The target is desulfoferrodoxin ferrous iron-binding domain-containing protein from Sulfurospirillum.

Target sequence: MPKIFSPQTFSPEEREARKDFIDKHTPYIYCDTALQKDVPSFVRVRVGREHAHIDDFNHYISTITLFDADHMLAKVELAACIVSTDERKGNAEVAFSIVPSKDIYHFNAQCYCTKHGLWQGEEVEVSVQ

Starting binder sequence: MRRRRFRRYVEELVKALRERDDDAEVELEEADDNHLTLRIDGRRVRISLFDPPVHFAFPKPVFSGSEDEDEDED

Every structure and every change in binding here comes from prediction, not measurement.

## Variant 1: position 69

Q: What does E69D do to the starting binder, our first parent?

A: The swap is predicted to be harmless. The loop glutamate only grazes target K89, and the shorter aspartate has no lasting contact, so there seems little to lose. The parent stays.

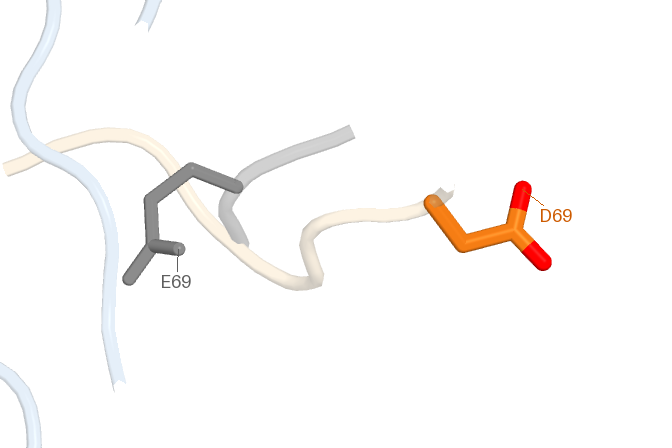
E69D, with the old binder overlaid on the new pose and no target residue near enough to draw; close-ups show old side chains gray, new ones orange and target residues blue. Only one of the repeated predictions is pictured each time, with dashes for its possible hydrogen bonds; only those that persist from model to model count as bonds in the text.

## Variant 2: positions 46, 50 and 66

Q: How do R46Y, F50E and S66D fare together?

A: They are predicted to weaken binding greatly, and the variant finds no reliable pose. In the parent, R46 lies against target E77, F50 rests on target M72, L73 and A74, and S66 merely brushes target K89. A charge in that greasy F50 site could be costly, but no swap is isolated. None is kept.

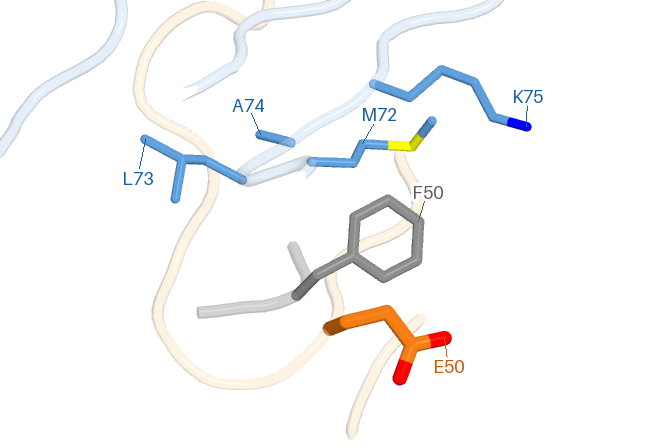
F50E overlaid on the earlier pose, beside target M72, L73, A74 and K75.

## Variant 3: position 54

Q: What about V54K, in a binder loop?

A: This is predicted to be very harmful, with no dependable pose. The valine nestles against target L73, A74 and F96, a nonpolar patch that probably cannot accommodate a long, charged lysine. Valine stays.

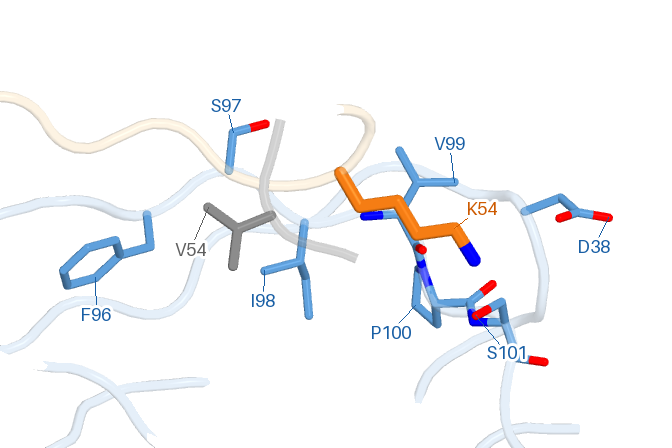
V54K overlaid on the earlier pose, near target F96, S97, I98 and V99.

## Variant 4: position 53

Q: And P53D, next door?

A: The swap is predicted to strengthen binding. Proline leans on target L73 and Y105. Aspartate gives that up, keeps the backbone hydrogen bond to target V99, and hydrogen-bonds to target S101 and Y105. Their hydroxyl groups suit a carboxylate, which plausibly explains the gain. This becomes the parent.

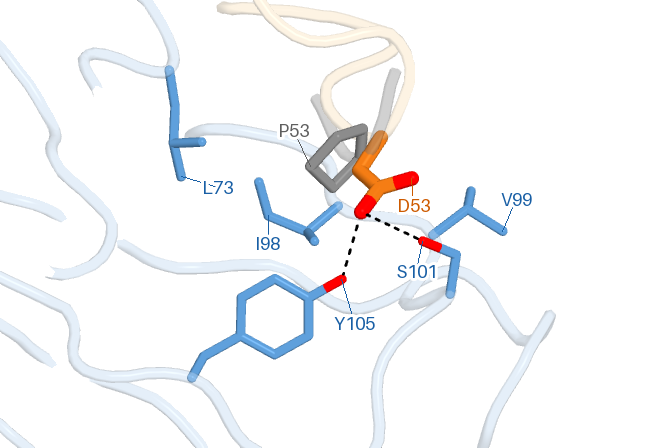
P53D with target L73, V99, S101 and Y105.

## Variant 5: positions 56, 60 and 61

Q: What follows from F56Y, K60R and P61N, all in the binder's fourth strand?

A: Predicted binding is about unchanged. Y56 meets target S97 as phenylalanine did. R60 keeps lysine's salt bridge to target E93 and reaches target A95, but approaches the like charge of target R44. N61 hydrogen-bonds to the backbone of target N91, which proline only grazed. Gains and costs may cancel, and the parent stays.

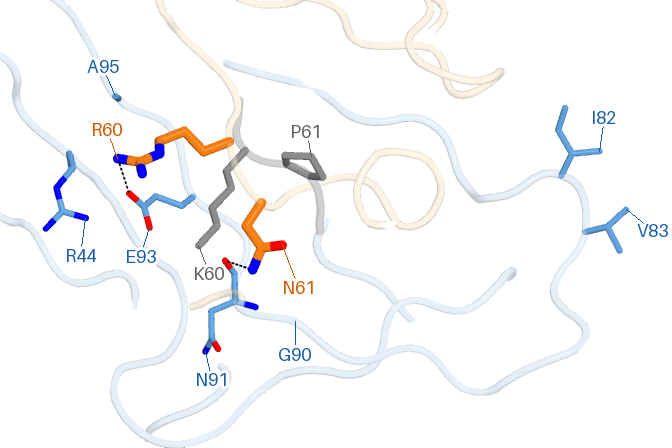
K60R and P61N with target R44, N91, E93 and A95.

## Variant 6: positions 60, 61 and 73

Q: Suppose P61N comes with K60Q and E73P instead?

A: This set is predicted to be helpful. Q60 loses the salt bridge but lies against target E93 and A95. N61 bonds to the backbones of target N91 and E93; unlike proline, it has a backbone NH to offer. P73 gives up glutamate's contact with target F21, while binder G65 gains a backbone bond to target H53.

Better strand pairing may be responsible, though no single swap can take the credit. All three carry forward.

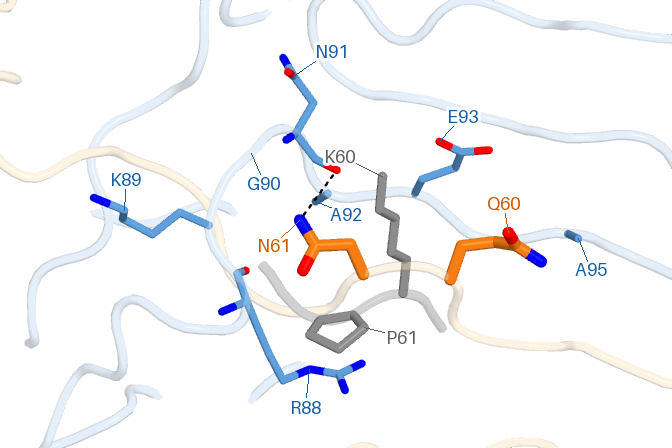
P61N and K60Q with target N91, E93 and A95.

## Variant 7: positions 51, 57 and 69

Q: What happens with D51R, A57I and E69D?

A: Together they are predicted to weaken binding. I57 spreads beyond alanine's contact with target F96 to target F42, A95 and S97. However, R51 loses aspartate's hydrogen bonds to target H71 and L73, and binder D53 lets go of target S101 and Y105. Position 69 still has no steady partner. The disturbed loop may outweigh the added packing, but blame cannot be assigned. The parent stays.

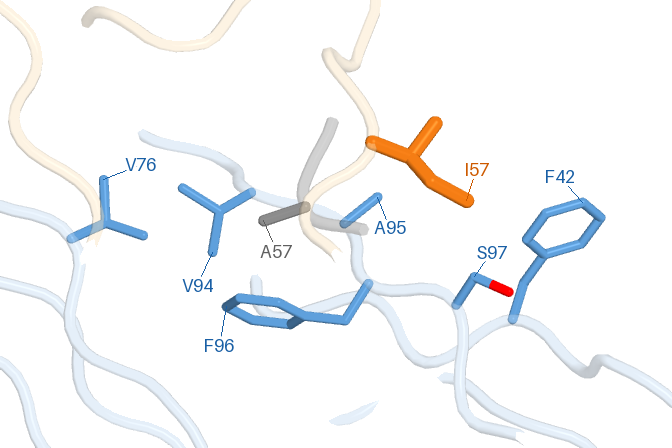
A57I with target F42, A95, F96 and S97.

## Variant 8: position 48

Q: How does S48R do, in the binder's third strand?

A: It is predicted to be harmful. The backbone bond to target K75 survives, but arginine adds no contact, and binder F50 and V54 slip off target K75 and A74, respectively. The cost may lie in those neighbors. Serine stays.

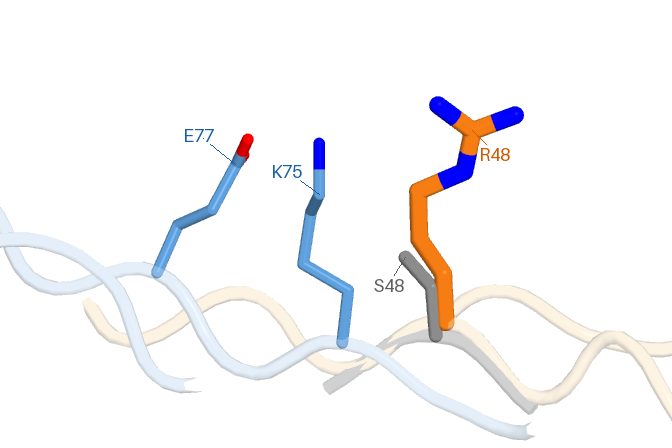
S48R with target K75 and E77.

## Variant 9: position 59

Q: What does P59S do in the fourth strand?

A: It is predicted to weaken binding sharply. Both residues only skim target E93 and V94. Yet although binder F58 gains packing, binder Q60 leaves target A95 and binder N61 loses target N91. Proline's rigid ring may hold this stretch in shape, and it is retained.

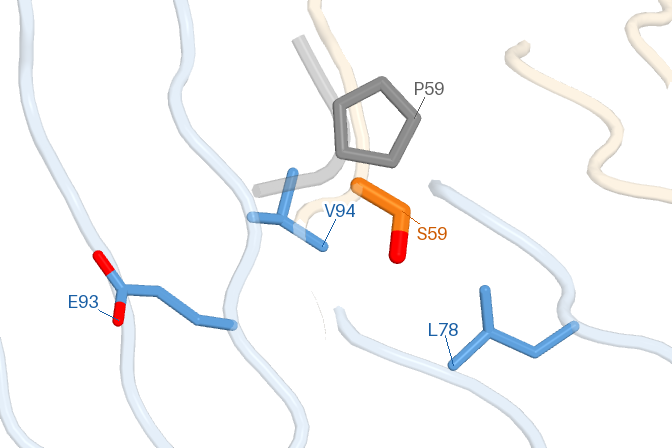
P59S with target L78, E93 and V94.

## Variant 10: position 51

Q: What about D51S alone?

A: This loop swap is predicted to be harmless. Serine drops the contact with target H71 but keeps the packing and backbone bond with target L73, suggesting that H71 is dispensable. The parent keeps aspartate.

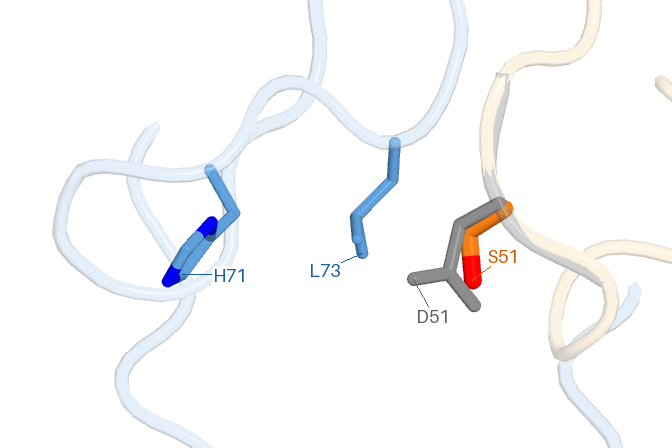
D51S with target H71 and L73.

## Variant 11: position 56

Q: And F56Y on its own?

A: The swap is predicted to be helpful. Either ring lies on target S97 with the same backbone bond, and binder V54 loses its contact with target A74, so the contacts do not explain the gain. This variant becomes the parent.

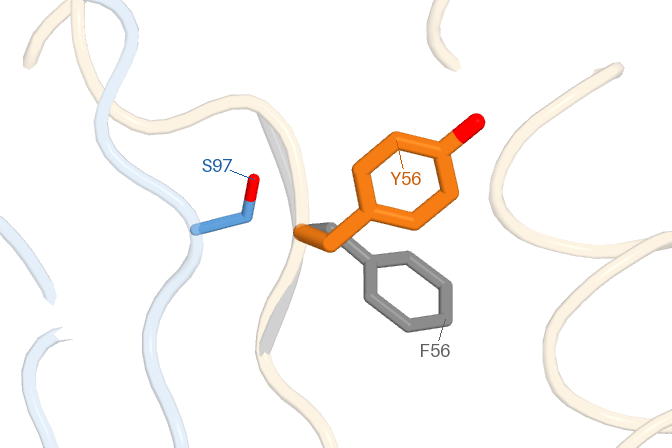
F56Y with target S97.

## Variant 12: position 60

Q: What comes of Q60R?

A: The swap is predicted to be strongly harmful. Arginine forms a salt bridge with target E93 but loses glutamine's packing on target A95. Further along, binder F63 leaves target C81, and binder S64 and G65 lose their bonds to target H53. The charge pair apparently cannot pay for a loosened loop. Glutamine stays.

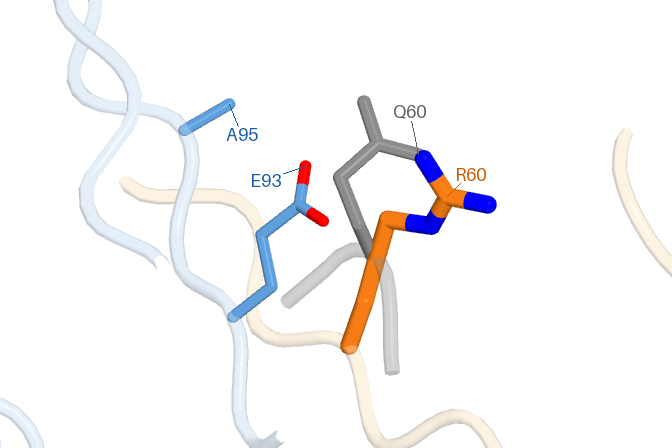
Q60R with target E93 and A95.

## Variant 13: position 48

Q: How does an acid fare here, with S48E?

A: Binding is predicted to weaken. Glutamate keeps the backbone bond to target K75 but sits near the like charge of target E77. The pose shifts, and binder V62 and F63 lose target L78 and C81, respectively. Repulsion may contribute, though arginine also fared poorly, so charge is unlikely to be the whole story. The swap is dropped.

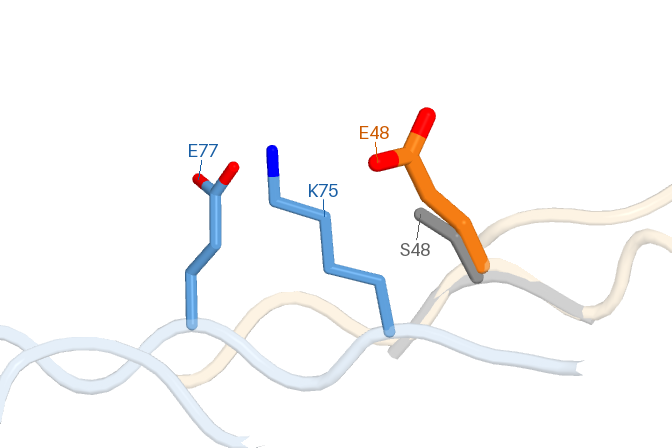
S48E with target K75 and E77.

## Variant 14: position 48

Q: What about the small side chain of S48A?

A: It is predicted to be very harmful. The backbone bond to target K75 persists, while binder F63 leaves target C81 and R88, and binder S64 releases target H53. Size alone cannot explain why all the replacements suffer. Serine's hydroxyl may matter, although its contacts do not show how. Serine stays.

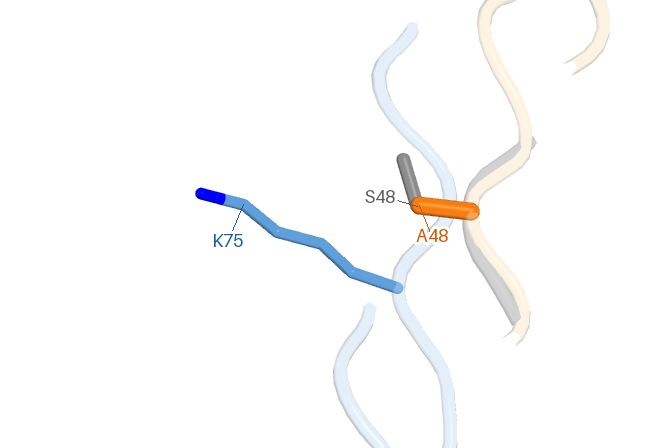
S48A with target K75.

## Variant 15: position 50

Q: What does F50L do?

A: The swap is predicted to weaken binding. Phenylalanine covers target M72, L73, A74 and K75, whereas leucine packs only against M72, while keeping the backbone bond to L73. Binder F63 and S64 also lose contacts. This site seems to need a broad ring as well as hydrophobicity, and phenylalanine remains.

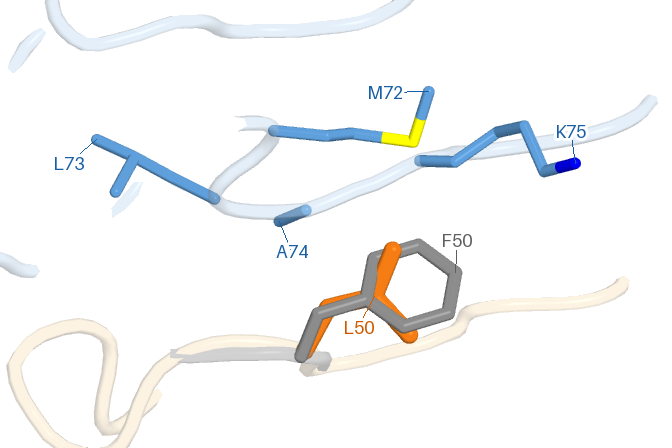
F50L with target M72, L73, A74 and K75.

## Variant 16: positions 41, 63 and 69

Q: How do the loop swaps D41E, F63R and E69V fare?

A: A large weakening of binding is predicted. E41 loses aspartate's salt bridge to target R88. R63 abandons phenylalanine's packing on target C81, T85 and R88, and brings a positive charge near that arginine. V69 only brushes target K89, and binder S64 and G65 lose their bonds to target H53. The changes around R88 are plausible culprits, but none is isolated. The parent stays.

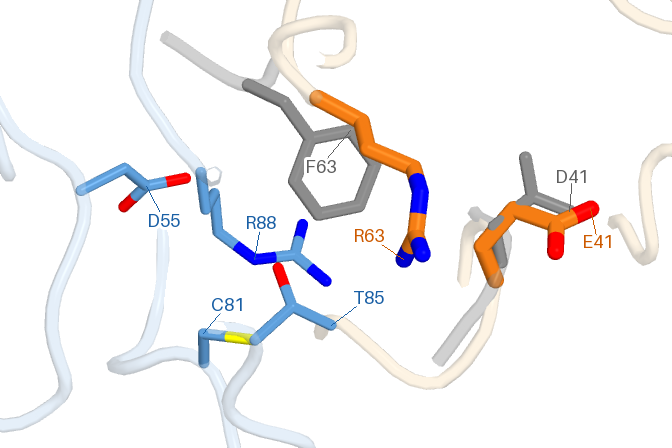
F63R and D41E with target D55, C81, T85 and R88.

## What the target wants

The best design is variant 11, carrying P53D, F56Y, K60Q, P61N and E73P. It has a confidently modelled interface and is predicted to bind far better than the start.

Final binder sequence: MRRRRFRRYVEELVKALRERDDDAEVELEEADDNHLTLRIDGRRVRISLFDPDVHYAFPQNVFSGSEDEDEDPD

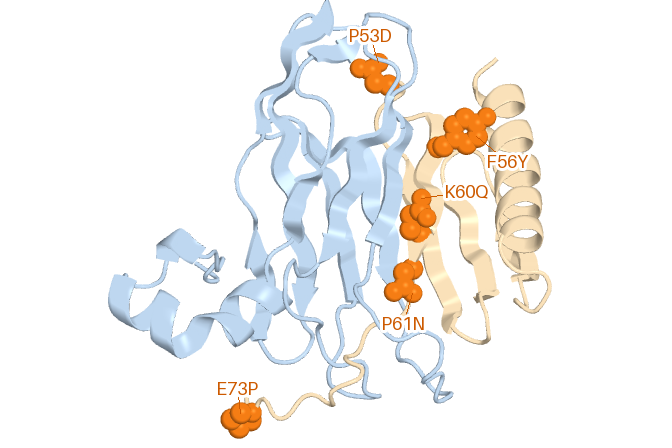
The final complex, with the target pale blue, the binder pale orange and side chains that differ from the start as orange spheres.

The predictions favor a binder that pairs backbone to backbone with two target strands. Binder R44, R46 and S48 run along target A79, E77 and K75, while binder residues 55 to 61 follow target S97, A95 and E93.

In the binder's connecting loop, they favor an aromatic ring at 50, a compact nonpolar side chain at 54, and aspartate at 53 facing target S101 and Y105. Position 51 tolerates serine. In the binder's strands, they favor serine at 48, tyrosine at 56, proline at 59 and glutamine at 60, with asparagine at 61 supported only in combination. Binder D41 and F63 appear worth keeping against target R88, whereas position 69 has no steady partner.

They disfavor lysine at binder position 54, leucine at 50, serine at 59, and arginine, glutamate or alanine at 48. Arginine at 60 is also best avoided, since its salt bridge comes with losses in the loop that follows.